The target was an ArnR1-like winged helix-turn-helix domain-containing protein from a Candidatus Lokiarchaeota archaeon.

Target sequence: MSNNSGTNFFKLFRRRGFSETLEILAECPNFELQQSLFFKRLTNSNSYPNIFFRVKSDLLKHNLIAYKLDKENNKVIYLTEKGVKIWNRINEIEKLL

Starting binder sequence: SDEEALYKFALIIYEMLKELGITNKSDIFSFAFGYLKDKYNDEDGGDDSSSFKKLQKKLSKILEKIIKKKANQ

A model of the two together, with the target as the first chain:
């Protein structure tokens, strides 16, 4: 009973990895960060890479994040335009509450 | 005002979920109520369930109005 898209997004929304990932990327220039540096940011916030891996597939499925390669062929994680919009709406709600 | 804030909350939820492709009424209500319940429990400890039910009813009426209005666009 809990496998329709609306219910699945609420479960994703409540996960620690959701907000931590979006927040880290939203603070970066162009909303992007090399994956190795992204994991360093998680470690510095007392989080481990597994909180990201638990949400990675769902973040990609909802097109909130994506990957690209930089000119040195390093993996770069970035917020999509949709990801930026969703994060901004969440912050608007938090200001109301 | 509290009513204005609740309306803005409902509208932002509706627009956010629509952007995610989530447009059915049941899912919209479940998300909005879950969000509100999580915030209410954090602040008040859940002692006054009649106050939350009143807030929930107000939110339900607002969401119904928003969904109906947007369906006509």
């Amino acid at each position: 009973m809990s496998n329709n898209s609306g219910t699945n997004f609420f479960k994703l929304f409540r996960r620690r990895g959701f907000s931590e990932t979006l927040e880290i990327l939203a603070e970066c220039p162009n909303f992007e960060l090399q994956q190795s540096l992204f994991f360093k940011r998680l470690t510095n916030s007392n989080s481990y890479p597994n909180i990201f891996f638990r949400v990675k597939s769902d973040l990609l499925k909802h097109n909130l994040i994506a990957y690209k390669l930089d000119k040195e062929n390093n993996k770069v994680i970035y917020l999509t335009e949709k990801g930026v919009k969703i994060w901004n709406r969440i912050n608007e709600i938090e200001k109301l509450l | 005002s509290d009513e204005e804030a609740l309306y803005k909350f409902a509208l932002i939820i509706y627009e956010m979920l629509k952007e995610l492709g989530i447009t059915n009424k049941s899912d919209i209500f479940s998300f909005a109520f879950g969000y509100l319940k999580d915030k209410y429990n954090d602040e008040d400890g859940g002692d006054d369930s009649s106050s939350f039910k009143k807030l929930q009813k107000k939110l339900s009426k607002i969401l119904e109005k928003i969904i109906k209005k947007k369906a006509n666009q």

All structures here, and the effect of every swap, were computed rather than measured.

With I12->G + I22->V, the binder's predicted affinity fell. In the binder's first helix, I12 had lain against the target's R89, E92 and I93, whereas glycine only grazed R89 and I93. In the following loop, valine lost the hold I22 had on the target's S5 and G6. Both swaps removed nonpolar surface, and glycine also tends to loosen a helix, so either could have been responsible.

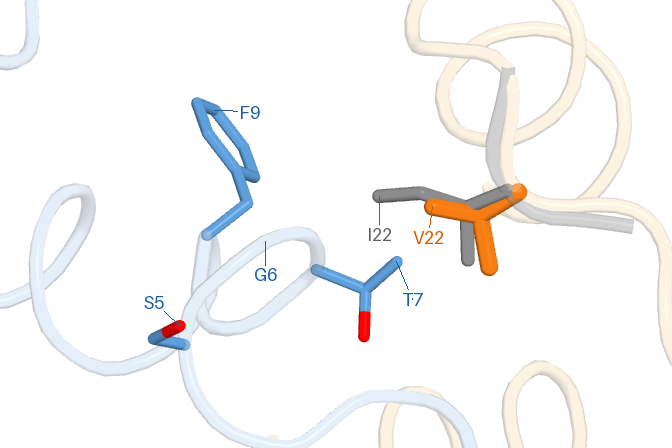
Binder swap I22->V near the target's S5, G6 and F9, with the old side chain gray, the new one orange and target residues blue. Each close-up shows one of several predicted models, with close polar atoms joined by dashes; the text counts only contacts that most of the models share.

F9->L + D38->M, set against the starting design, gave stronger predicted binding. At binder position 9, leucine kept the contact with the target's I93 and exchanged L97 for L96. In the second helix, D38 gave up a salt bridge with the target's R14, and methionine settled against the target's F10 and F13. A flexible, nonpolar side chain plausibly suited those rings, though neither swap was tested alone. Both were carried forward in the new running best.

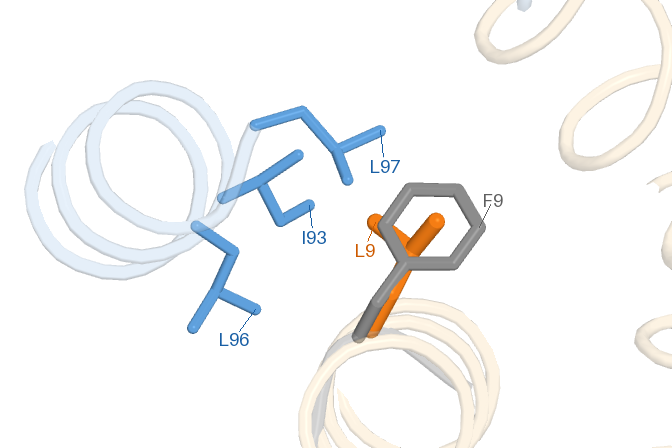
Binder swap F9->L beside the target's I93, L96 and L97.

The L17->V + Y35->N variant was modelled as sharply reducing affinity. The binder's Y35, in the second helix, had spanned the target's F13, I93, E94 and L97, but asparagine reached only F13. In the first helix, valine lost the contact L17 had made with the target's F9. The shorter side chains probably left this largely hydrophobic surface poorly covered.

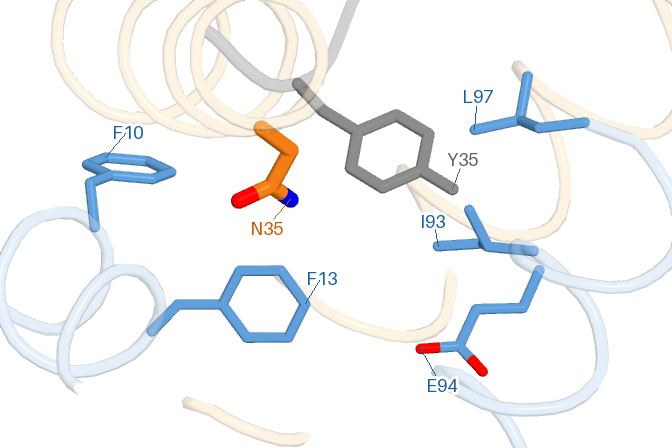
Binder swap Y35->N with the target's F13, I93, E94 and L97.

L20->F + F31->Y made a binder predicted to be far poorer than the running best. The binder's L20 had rested on the target's F9, H62 and I86, and phenylalanine added F13 and L64. At binder position 31, tyrosine kept the target's F10 but left F9 and F13 for S5 and G6. Extra bulk or the new hydroxyl may have disturbed the fit among the aromatic rings, despite the wider reach at position 20.

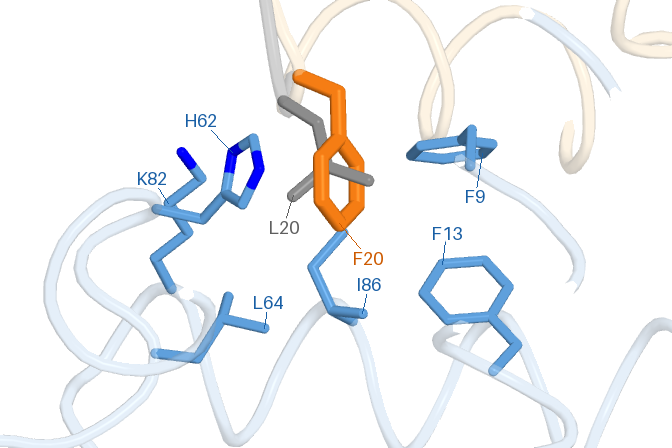
Binder swap L20->F among the target's F9, F13, H62, L64 and I86.

I13->H + L17->F was predicted to weaken binding. In the binder's first helix, histidine leaned on the target's I93, which I13 had only brushed, and phenylalanine met the target's F9 as leucine had. The binder's I22 lost touch with that same ring, but the contacts offered no clear explanation.

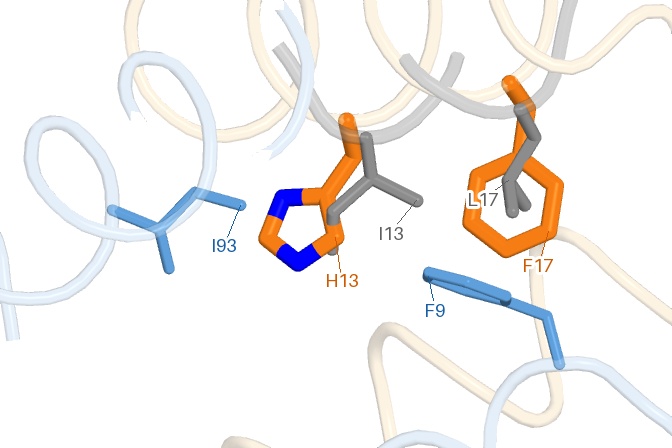
Binder swaps I13->H and L17->F near the target's I93 and F9.

When the binder carried L17->V + F31->Q, its expected affinity dropped steeply. Valine shifted from the target's F9 to F10. The binder's F31 had nestled among the target's F9, F10 and F13, while glutamine touched N8 and F10 and hydrogen-bonded to the backbone of F9. A polar amide was probably a poor substitute for a ring here. However, L17->V had now appeared in two heavy losses and could have contributed to both.

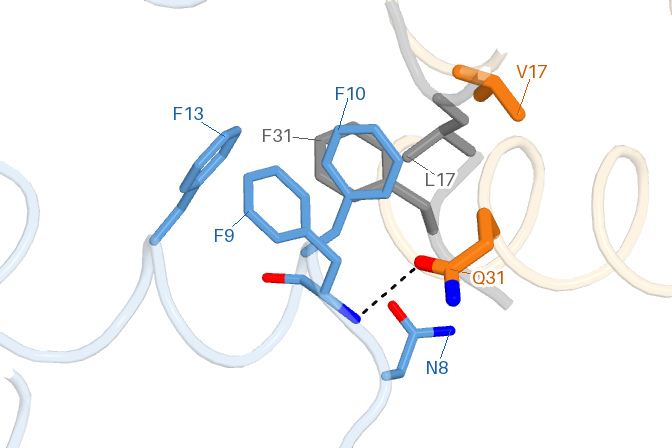
Binder swaps F31->Q and L17->V with the target's N8, F9, F10 and F13.

Compared with the running best, L9->W + E19->D came out weaker in the prediction. Tryptophan kept leucine's contacts with the target's I93 and L96 and added L97, while the binder's Y35 lost L97. Farther along the first helix, aspartate retained the salt bridge from E19 to the target's R89 and formed another with K85. The bulky indole may have displaced a useful neighbor, although this pair alone could not establish that.

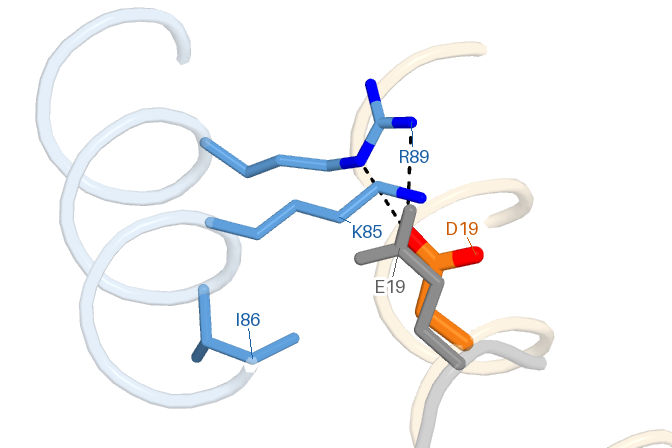
Binder swap E19->D beside the target's K85, I86 and R89.

The I13->V variant was computed to be roughly neutral for affinity. Both side chains only skimmed the target's I93, so removing one carbon from this marginal contact apparently cost little. The running best stayed in place.

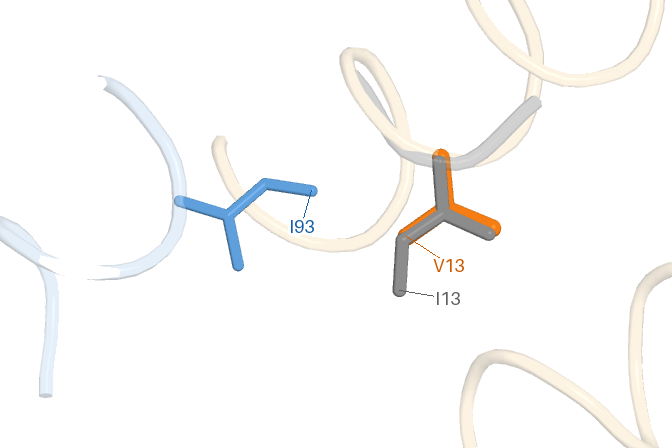
Binder swap I13->V near the target's I93.

I12->L + Y35->W yielded a likely poorer binder, according to the prediction. Leucine stayed on the target's I93 but traded R89 for E92. Tryptophan preserved all of tyrosine's partners, added the target's I90 and hydrogen-bonded to E94. Meanwhile, the binder's M16 lost the target's I93 and its L17 lost the target's F9, suggesting that the new shapes were accommodated at the expense of nearby packing.

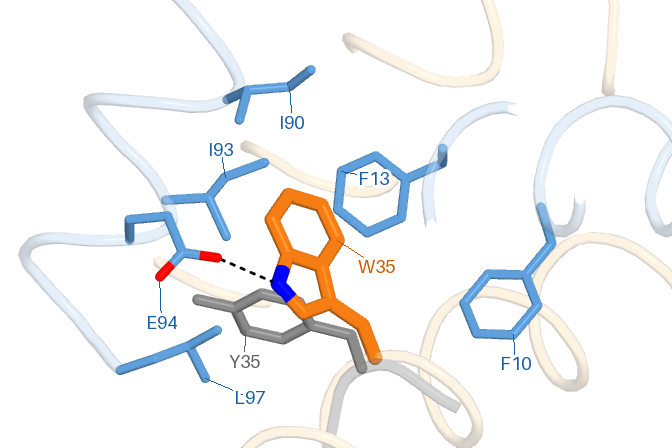
Binder swap Y35->W with the target's F13, I90, I93, E94 and L97.

E19->D alone was predicted to leave binding about the same, and was not kept. Aspartate again paired with the target's K85 and R89, where glutamate had paired only with R89. Exposed salt bridges often gain little because water already solvates the charges well. This result pointed to L9->W as the likelier cause of the earlier loss.

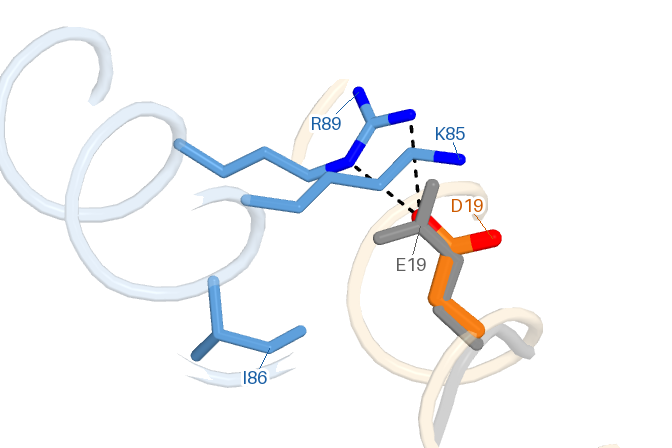
Binder swap E19->D facing the target's K85 and R89.

With L17->F + L36->R, predicted affinity held steady. Phenylalanine again took over leucine's contact with the target's F9. In the second helix, L36 had scarcely reached the target's L97, and arginine found no lasting partner. Position 17 thus seemed to tolerate a ring, which cast suspicion on I13->H in the earlier pairing.

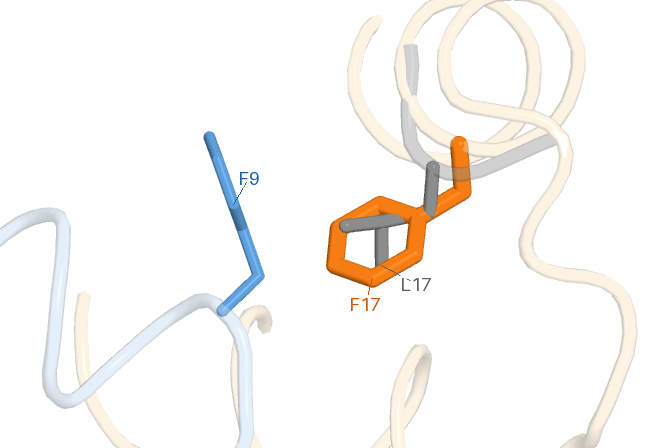
Binder swap L17->F against the target's F9.

D42->K + E43->A was about equivalent to the running best in computed binding. At this end of the binder's second helix, neither aspartate nor lysine at position 42 engaged the target, and alanine lost only the faint touch of E43 on the target's L97. These charges probably lay too far out to matter.

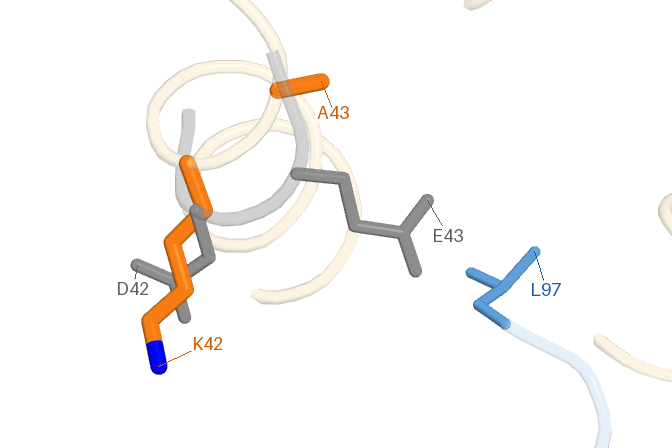
Binder swaps D42->K and E43->A near the target's L97.

The I13->P + F31->I variant brought a large fall in modelled affinity. Proline did contact the target's I93, but it lacks a backbone amide hydrogen and may have distorted the first helix. Isoleucine barely reached the target's F9, F10 and F13, on which F31 had sat, and the binder's Y35 and M38 both lost F13. Every replacement of F31 had accompanied a large loss, though always alongside another swap.

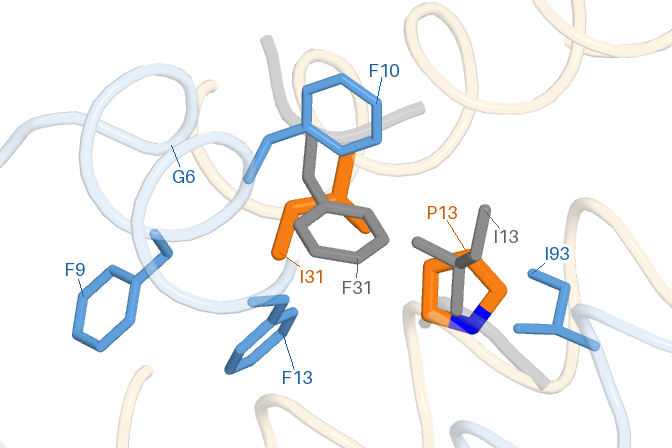
Binder swaps F31->I and I13->P with the target's G6, F9, F10, F13 and I93.

E43->I gave a binder expected to be on par with the running best. Glutamate had only grazed the target's L97, and isoleucine made no stable contact. A hydrophobic side chain presumably offered nothing without a surface to bury itself against.

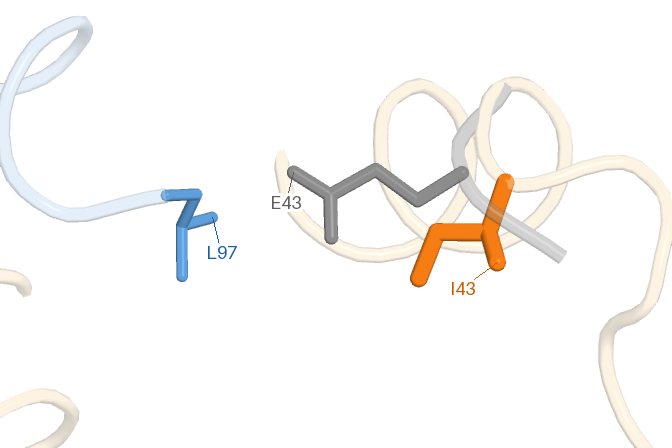
Binder swap E43->I near the target's L97.

G34->Q was predicted to strengthen binding. Glycine, in the binder's second helix, had hardly touched the target's F10. Glutamine lay against that ring and hydrogen-bonded to the target's T7, while the binder's D27 gained a hydrogen bond to the target's N4. The new side chain likely filled vacant space with both packing and a polar partner, and it may also have steadied the helix. This swap joined the running best.

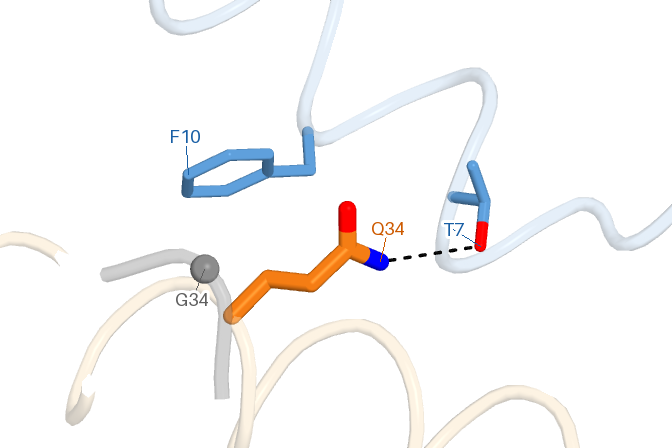
Binder swap G34->Q beside the target's T7 and F10.

Once the binder carried S30->P, its predicted affinity declined. S30, in the second helix, had hydrogen-bonded to the target's N4, whereas proline merely rested against it. The backbone of the binder's S26 picked up a bond to N4, but this apparently did not offset the missing hydroxyl or the strain of a helical proline.

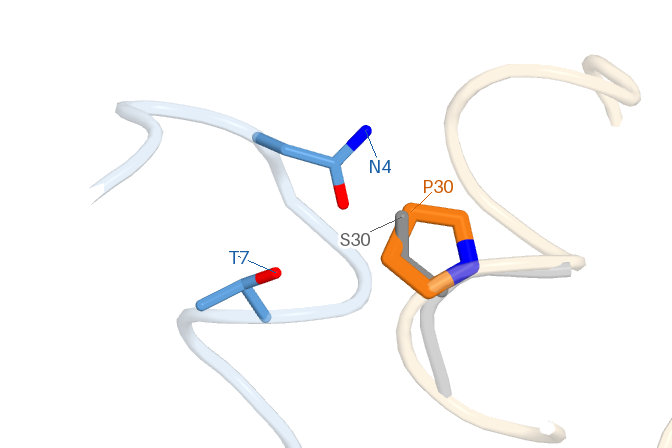
Binder swap S30->P near the target's N4 and T7.

F33->Q + D42->R matched the running best in predicted strength, and was not kept. Binder position 33 had no stable target contact with either side chain. Arginine reached the target's E94 to form a salt bridge that aspartate could not, but this peripheral pairing seemed to add little.

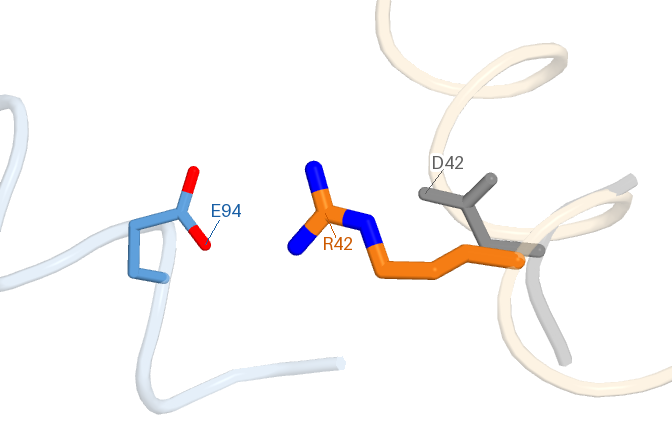
Binder swap D42->R beside the target's E94.

The best design overall combined F9->L, G34->Q and D38->M. It was predicted to bind far better than the starting design, with a confidently modelled interface.

Final binder sequence: SDEEALYKLALIIYEMLKELGITNKSDIFSFAFQYLKMKYNDEDGGDDSSSFKKLQKKLSKILEKIIKKKANQ

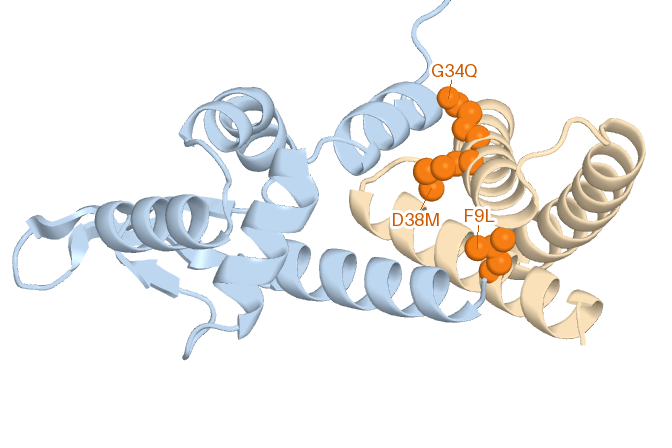
The final complex, with the target pale blue, the binder pale orange and the side chains at swapped positions 9, 34 and 38 as orange spheres.

The predictions favored close, well-shaped coverage of the target's hydrophobic face. On the binder's second helix, that meant phenylalanine at 31 against the target's F9 and F10, methionine at 38 over F10 and F13, and tyrosine at 35 spanning F13 and I93 while hydrogen-bonding to E94. On the first helix, it meant medium-sized nonpolar side chains: L9 and I12 on the target's I93, and M16 and L20 on the target's F9 and I86. Most of these preferences rested on paired swaps or on contacts alone.

The clearest single-swap evidence favored hydrogen-bonding side chains near the start of the target chain, with the binder's Q34 reaching T7 and its S30 reaching N4. The binder's K39 supplied a salt bridge to the target's E94, but extra salt bridges from positions 19 and 42 brought no predicted gain, and positions 33, 36 and 43 appeared tolerant. The predictions argued against proline within the helices, shrinking residues 12, 17, 22 or 35, replacing F31, and putting larger rings at 9, 20 or 35 simply to touch more of the target.